# Mutating a nanobody against a Planktothrix coiled-coil protein

The target is a coiled-coil domain-containing protein from Planktothrix sp.

Target sequence: QSKQNQINTLNSQLNKANYDIKELHAQKNVLSQKINCLNQDINQKQAEINQLTRQLIQYSNMRIAEGKYIGNIKEKNSRYHFNPKCPDWKMLVAEYVLRLDDSPNRNIVSSNNSRIFIKHHLKKCKNCSQLN

Starting nanobody, numbered sequentially like the target: QVQLVETGGGLVQAGGSLRLSCVASGGTVRLISMGWFRQAPGKERDFVAGILAGSTSLYYQDSVKGRFTISRDNAKNTVYLQMNSLKPEDTAVYYCKANWIADVRSGRIASVWGRGTLVTVSS

The two are predicted to dock like this:
């Protein structure tokens, strides 16, 4: 009689434990699905960030060297340039961007006013005038 | 904190080749530009080669055109400088430089220099 009561109690406890295990598995499956959805959302948002970042970088590059003319005012006998198709114009813009933190004593000047280059004895680039 | 680490410098005979690497770490996802400069003793740092992000064009100082090639591996955040047909006048400390957008709202641009790697070209 007493041993039968102990068996009945243990069986009840075992049945409850089995039920609890099934409930935990169901909860685990729901959480796993939520994790997958969140990972998909993260990937989509990262792609959007990357696209917007590329646009911001292009805008920033356009704003850094905005002057019509560019030249190295410390390099005597050099030329100043004004045509984006000119290889020397392109090289000077790249160096200007890379030296941005050297301000204010920057050797490469970007300006809408050609007089600063003439003042420093730079001549106008012939190649810039000839390119279409 | 963004850091640049240059490797690949050393001693080489004239006519030889070296490949420099510059690895950027510390979150450079908004990189505007990367490039190489060099500084011989008693001289200012001179531009060697550069890459602007969002551009397919590569930029070289006239004295290195045809001999040096800059390239980038975006997956590794690494910029390379392949230096061929080296001359004694190429002897210098070579520095990597990077600029990035530090604050998207203000548009603030930050930059860092690497510590440099010595290239010595003997005759």
């Amino acid at each position: 009689q007493s041993k039968q009561n102990q068996i009945n109690t243990l069986n009840s406890q075992l049945n409850k434990a089995n039920y609890d295990i099934k409930e935990l598995h169901a909860q685990k499956n729901v959480l796993s699905q939520k994790i997958n959805c969140l990972n998909q959302d993260i990937n989509q948002k990262q792609a959007e960030i990357n696209q917007l970042t590329r646009q911001l970088i292009q805008y920033s590059n356009m704003r850094i060297a905005e002057g019509k003319y560019i030249g190295n005012i410390k390099e005597k006998n050099s030329r100043y340039h004004f045509n984006p198709k000119c290889p020397d114009w392109k090289m000077l813009v790249a160096e200007y961007v890379l030296r941005l933190d050297d301000s204010p004593n920057r050797n490469i000047v970007s300006s809408n006013n050609s007089r600063i280059f003439i003042k420093h004895h730079l001549k106008k680039c012939k190649n810039c005038s000839q390119l279409n | 904190q963004v850091q640049l680490v240059e490797t690949g410098g050393g001693l080489v005979q004239a006519g030889g080749s070296l490949r420099l690497s510059c690895v950027a770490s510390g979150g450079t996802v908004r990189l505007i530009s990367m490039g190489w400069f060099r500084q011989a003793p008693g001289k200012e740092r001179d531009f060697v080669a550069g890459i602007l992000a969002g551009s397919t064009s590569l930029y070289y100082q006239d004295s290195v055109k045809g001999r040096f090639t800059i390239s980038r591996d975006n997956a590794k955040n690494t910029v390379y400088l392949q230096m061929n047909s080296l001359k004694p006048e190429d002897t210098a400390v070579y520095y990597c430089k990077a600029n990035w957008i530090a604050d998207v709202r203000s548009g603030r641009i930050a930059s860092v220099w690497g510590r440099g790697t010595l290239v010595t070209v003997s005759s």

All structures and binding outcomes here are predicted by computation, and none is measured.

## Round 1: S to E at position 57

At first pass, this binder mutation seems to help predicted binding. S57, in CDR2, has no stable partner, whereas E57 forms a salt bridge with target K90. The charge pairing plausibly outweighs a lost contact between binder A53 and target I57. This variant becomes the parent sequence.

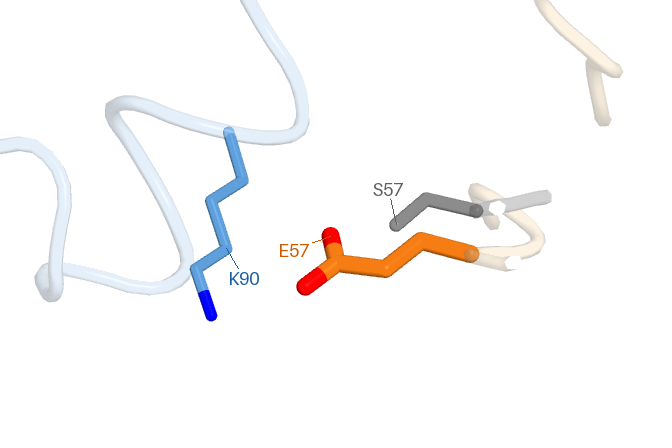
S to E at position 57 beside target K90, with the old side chain gray, the new one orange and the target blue. Dashes in these pictures mark polar contacts in a single prediction; the text counts only contacts that most of the models share.

## Round 2: S to R at position 33 and L to S at position 52

In summary, the pair is a predicted setback. In the parent sequence, S33 in CDR1 rests against target L98, and L52 in CDR2 against target A94 and V97. The variant cannot be placed reliably. A long, charged arginine and a small, polar serine may each suit this hydrophobic patch poorly.

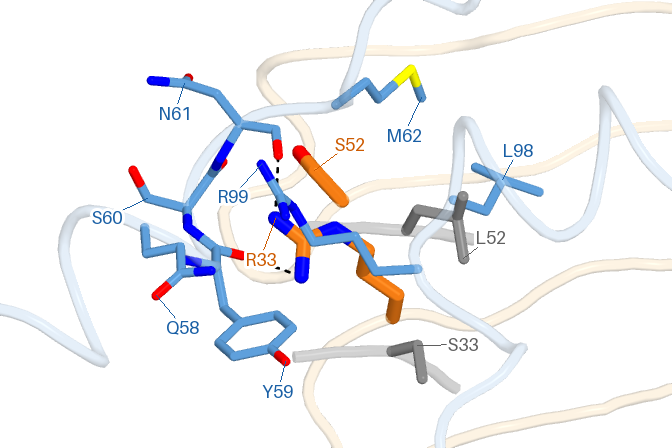
S to R at position 33 and L to S at position 52, with target residues including N61 and L98.

## Round 3: L to I at position 31 and V to S at position 104

The complex is likely about as tight as with the parent sequence. L31 in CDR1 only grazes target I57, and V104 in CDR3 grazes target T53 and L56. Neither replacement keeps a stable contact, but binder I32 now meets target I57 and binder I109 meets target L100, perhaps compensating. The parent sequence stays.

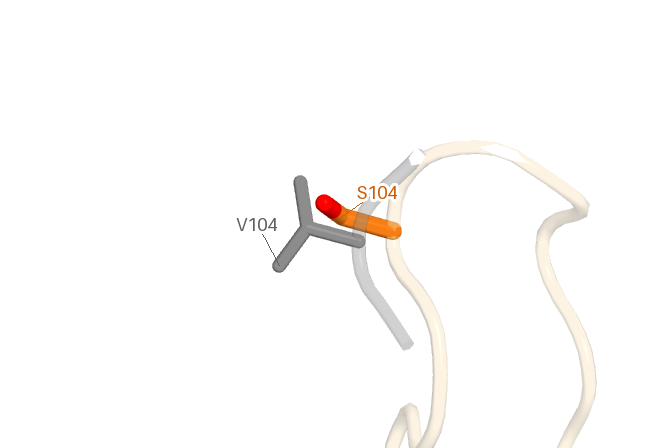
V to S at position 104, with the old binder overlaid on the new pose and no target residue near enough to draw.

## Round 4: A to S at position 110

With serine in place, the binder is predicted to match the parent sequence. Neither side chain at this CDR3 position engages the target consistently, so the added hydroxyl has no evident partner. The mutation is not kept.

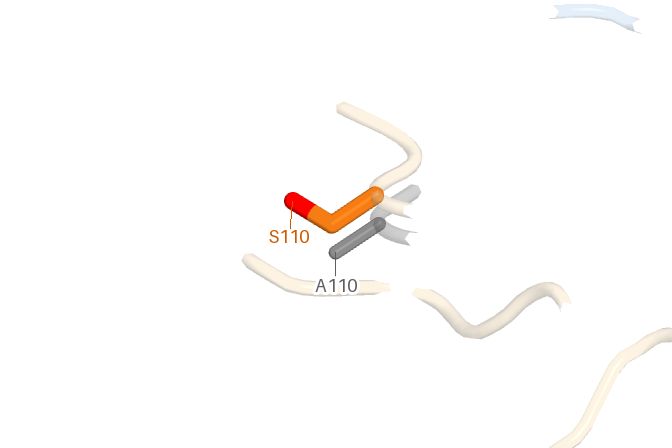
A to S at position 110, with no target residue near enough to draw.

## Round 5: Y to W at position 59 and V to A at position 104

These mutations seem to hurt predicted binding badly. Y59 in CDR2 lies against target K90 and A94, while V104 is marginal, and the variant has no dependable binding mode. Tryptophan's bulk is the likelier cause, although this pair cannot establish that.

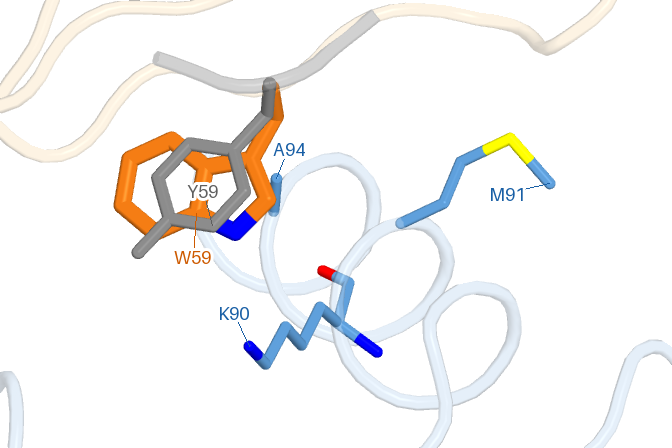
Y to W at position 59, overlaid on the earlier pose, with target K90, M91 and A94.

## Round 6: A to G at position 53

The predicted result is a neutral change. A53 in CDR2 makes a backbone hydrogen bond to target N61, while the more flexible G53 holds no lasting contact. That bond apparently contributes little here. Alanine is retained.

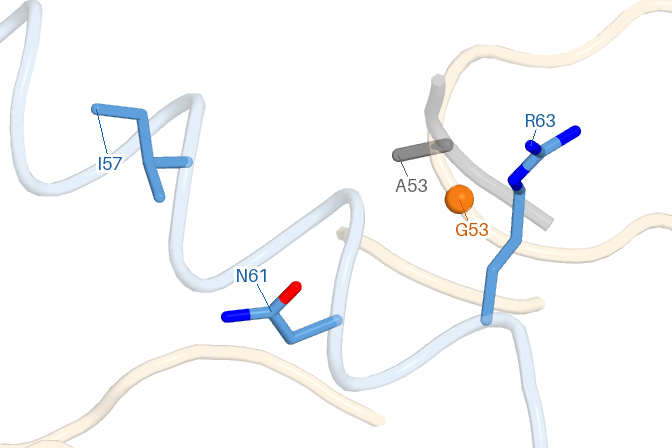
A to G at position 53, near target I57, N61 and R63.

## Round 7: G to N at position 54 and N to F at position 99

This complex is likely looser than with the parent sequence. G54 in CDR2 brushes target N61, and N99 in CDR3 hydrogen-bonds to the backbone of target V97. The variant's placement is uncertain. Phenylalanine's side chain cannot make that bond, and asparagine may restrict the loop at 54, so either could be responsible.

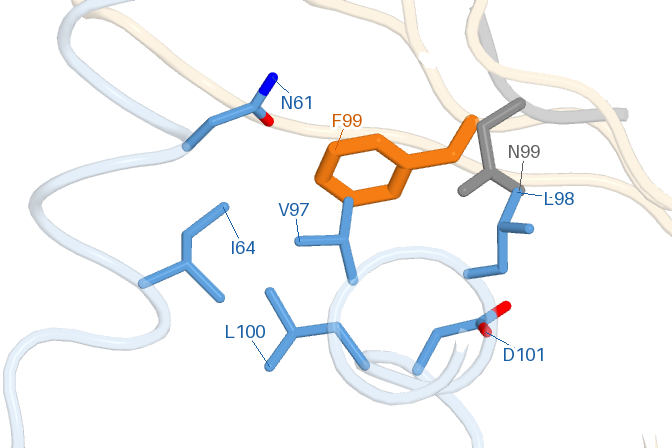
N to F at position 99, among target residues including V97, L98 and L100.

## Round 8: Y to W at position 59

Carrying tryptophan alone, the binder is predicted to fall far below the parent sequence. Again no reliable pose emerges, so this mutation suffices to explain round 5. The fused rings are probably too large for the place tyrosine occupies against target K90 and A94.

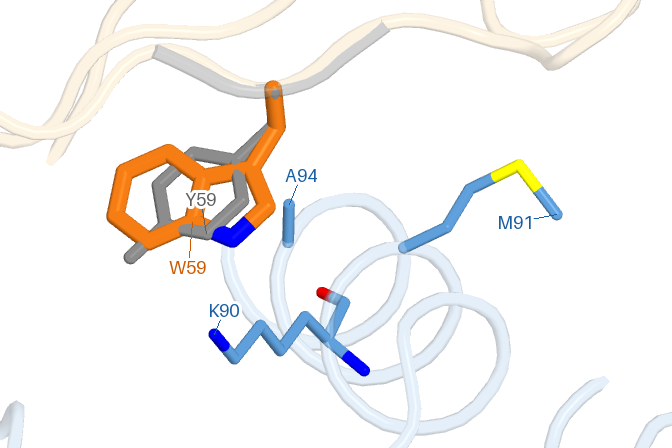
Y to W at position 59, superimposed on the earlier pose, beside target K90, M91 and A94.

## Round 9: M to L at position 34

This mutation seems neutral for predicted binding. Both hydrophobic side chains at this CDR1 position make only glancing contact with target L98, so little changes at the interface. Methionine stays.

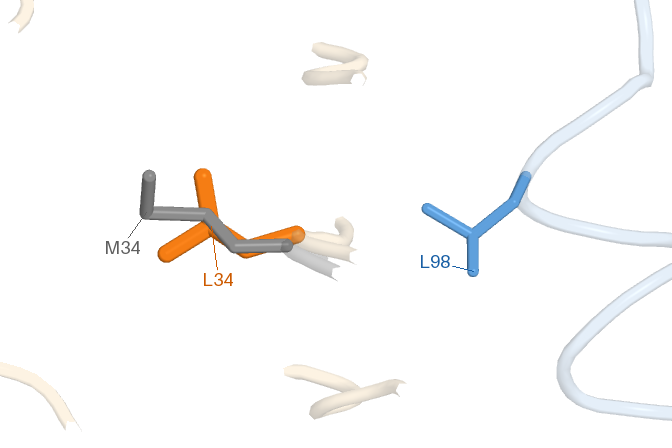
M to L at position 34, near target L98.

## Round 10: R to T at position 30 and Y to H at position 59

Together, these are a predicted improvement. T30 in CDR1 touches target T53 as R30 did, and H59 keeps tyrosine's contacts with target K90 and A94. The unchanged partners do not explain the gain, and neither mutation can be credited alone. Both enter the parent sequence.

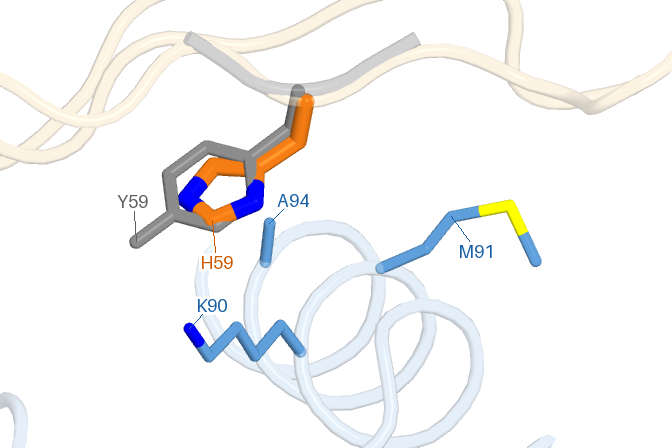
Y to H at position 59, beside target K90, M91 and A94.

## Round 11: E to K at position 57 and S to T at position 106

The complex is likely far looser than with the parent sequence. E57 pairs with target K90, whereas S106 in CDR3 has no regular partner. The variant finds no convincing position, and repulsion between the two lysines is the natural suspect.

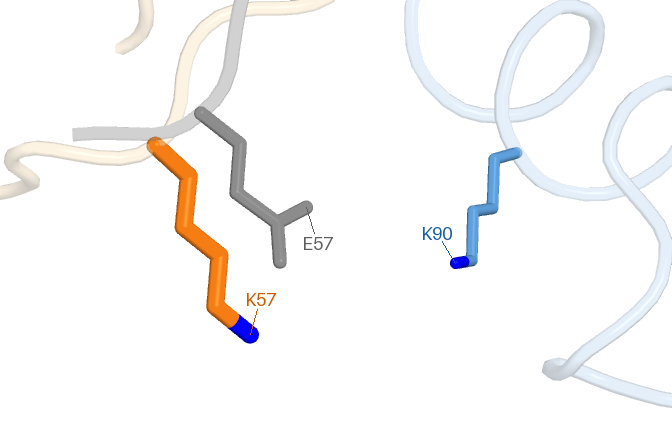
E to K at position 57, with target K90.

## Round 12: E to G at position 57 and H to Y at position 59

With both mutations, the binder is predicted to underperform the parent sequence. Glycine gives up the salt bridge to target K90, while Y59 meets target K90 and A94 as histidine did. A new salt bridge between binder K97 and target D102 apparently fails to compensate. The lost charge at 57 is a plausible cause, but the return to tyrosine may contribute.

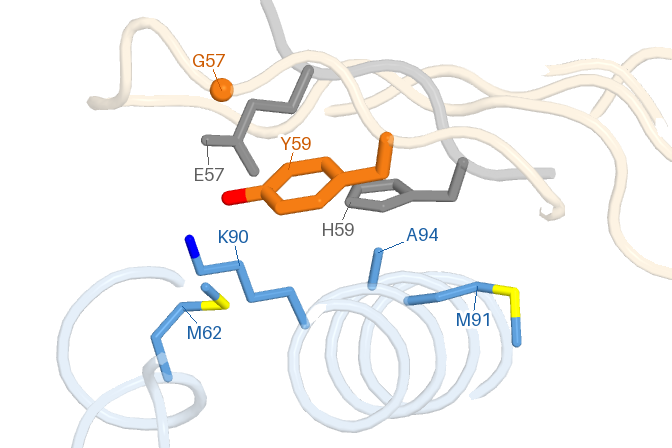
E to G at position 57 and H to Y at position 59, with target residues including K90 and A94.

## Round 13: K to L at position 97

Leucine here seems to hurt predicted binding. K97 in CDR3 hydrogen-bonds to the backbone of target L98 and forms a salt bridge with target D101. L97 merely rests against target L98 and R99. Binder N99 and S111 gain backbone hydrogen bonds, but binder R45 loses its bond to target R99, and binder H59 leaves target K90. This site appears to prefer a hydrogen-bond donor, and lysine stays.

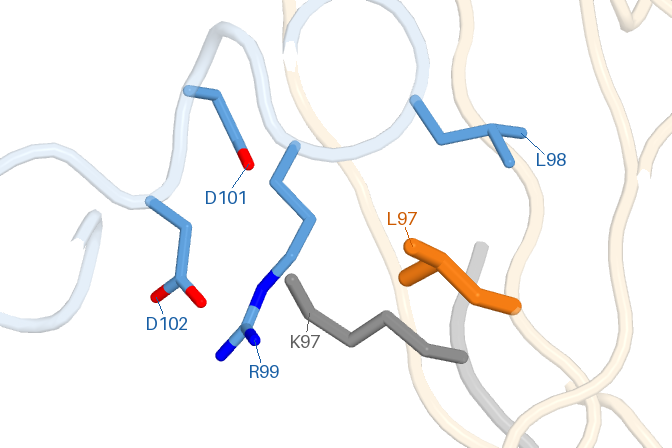
K to L at position 97, with target L98, R99, D101 and D102.

## Round 14: S to L at position 33

The predicted outcome is a large setback. S33 sits against target L98, and with leucine the binder cannot be docked with confidence. Since a hydrophobic residue should suit that neighbor chemically, crowding is the likelier problem, which would also fit arginine in round 2.

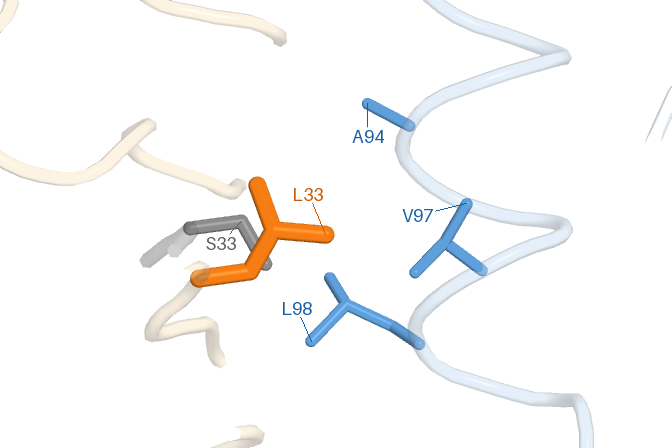
S to L at position 33, near target A94, V97 and L98.

## Round 15: S to R at position 111

This complex is likely no different in strength from that of the parent sequence. S111 in CDR3 hydrogen-bonds to target D101. R111 touches that residue without forming a salt bridge, and binder N99 loses contact with target L98. Nearby opposite charges do not guarantee a gain, and serine stays.

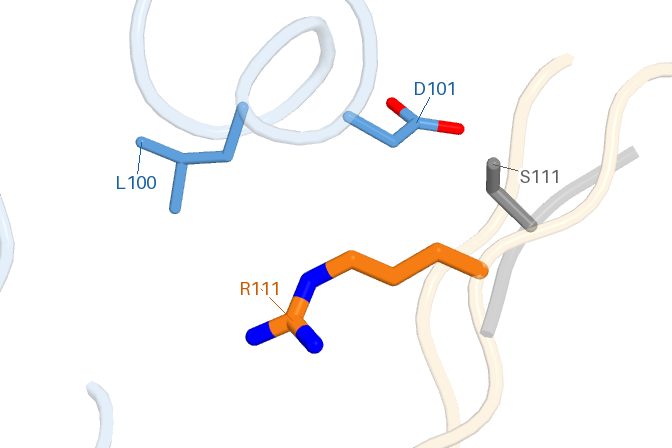
S to R at position 111, beside target L100 and D101.

## Round 16: A to F at position 53

With phenylalanine in place, the binder is predicted to outperform the parent sequence by a wide margin. F53 loses alanine's backbone bond to target N61 and only skims target I57 and N61, so the benefit is probably indirect. Binder I32 in CDR1 gains contacts with target S60 and N61, including a backbone hydrogen bond to N61. Binder D62 also no longer lies close to the like-charged target D88.

The ring may reseat the loops against the helix, at the cost of contacts from binder F37 to target E95 and from binder K97 to target D101. This variant becomes the parent sequence.

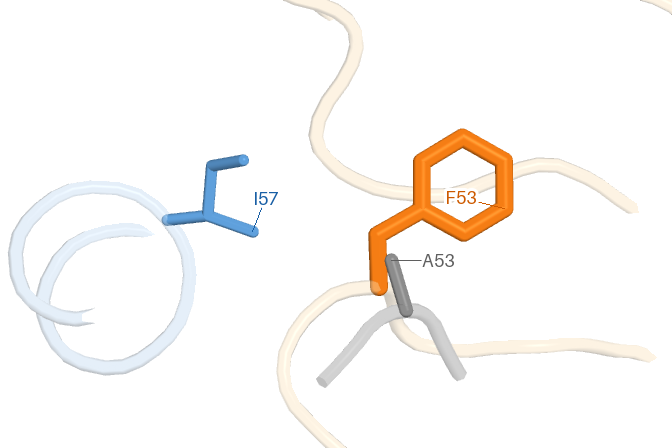
A to F at position 53, with target I57.

## Round 17: I to M at position 32 and F to P at position 53

This pair seems to hurt predicted binding severely. M32 keeps none of isoleucine's hold on target I57, S60 and N61, although P53 does contact target I57. Binder S33 and F47 gain contact with target L98, but binder K97 loses its bond to the backbone of target L100, and binder D62 again approaches target D88. Either mutation may undo the arrangement from round 16.

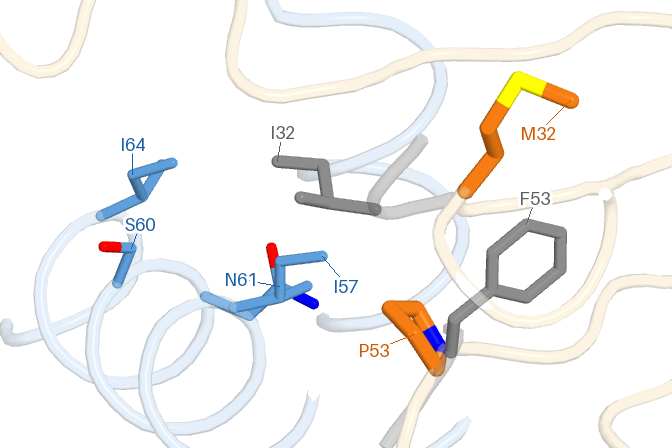
I to M at position 32 and F to P at position 53, with target I57, S60, N61 and I64.

## Round 18: E to K at position 57

On its own, this mutation is a large predicted setback. E57 both lies against target K90 and forms a salt bridge with it, whereas the lysine variant has no trustworthy pose. Charge reversal is damaging without the mutation at 106, supporting the repulsion proposed in round 11.

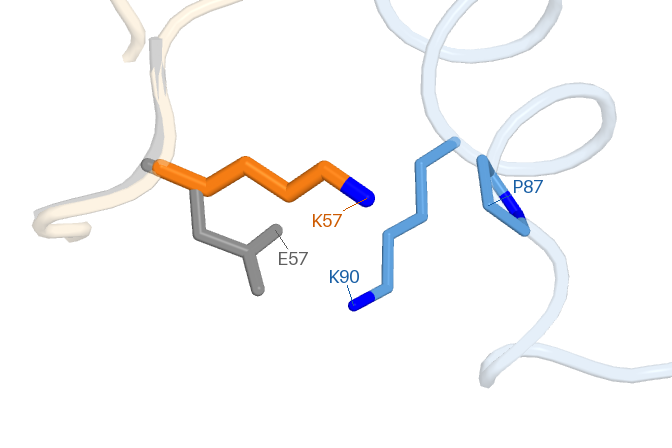
E to K at position 57, overlaid on the earlier pose, with target P87 and K90.

## The final design

The best design comes from round 16 and carries T30, F53, E57 and H59. It is predicted to bind far better than the starting nanobody, with a confidently modelled interface.

Final sequence: QVQLVETGGGLVQAGGSLRLSCVASGGTVTLISMGWFRQAPGKERDFVAGILFGSTELHYQDSVKGRFTISRDNAKNTVYLQMNSLKPEDTAVYYCKANWIADVRSGRIASVWGRGTLVTVSS

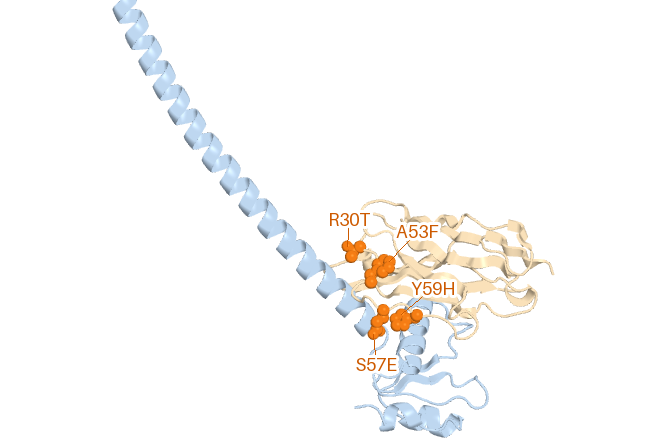
The final complex, with the target pale blue, the binder pale orange and the mutated side chains as orange spheres.

## What the target wants from a binder

Opposite target K90, the predictions favor an acidic residue at binder position 57 and disfavor lysine. At neighboring position 59, histidine or tyrosine fits against target K90 and A94, while tryptophan should be avoided.

Along target I57, S60 and N61, they favor phenylalanine at binder position 53, apparently because it helps seat binder I32. The hydrophobic patch of target A94, V97 and L98 is covered by binder L52 and framework F37, and position 33 is best kept small.

The backbone from target V97 to L100 calls for hydrogen-bonding partners, supplied by binder R45, K97, N99 and S111, and a hydrophobic replacement at 97 is disfavored. Binder I101 and I109 add nonpolar contacts with target L56, I64 and L100. The mutations tried at binder positions 34, 110 and 111 offer no predicted gain.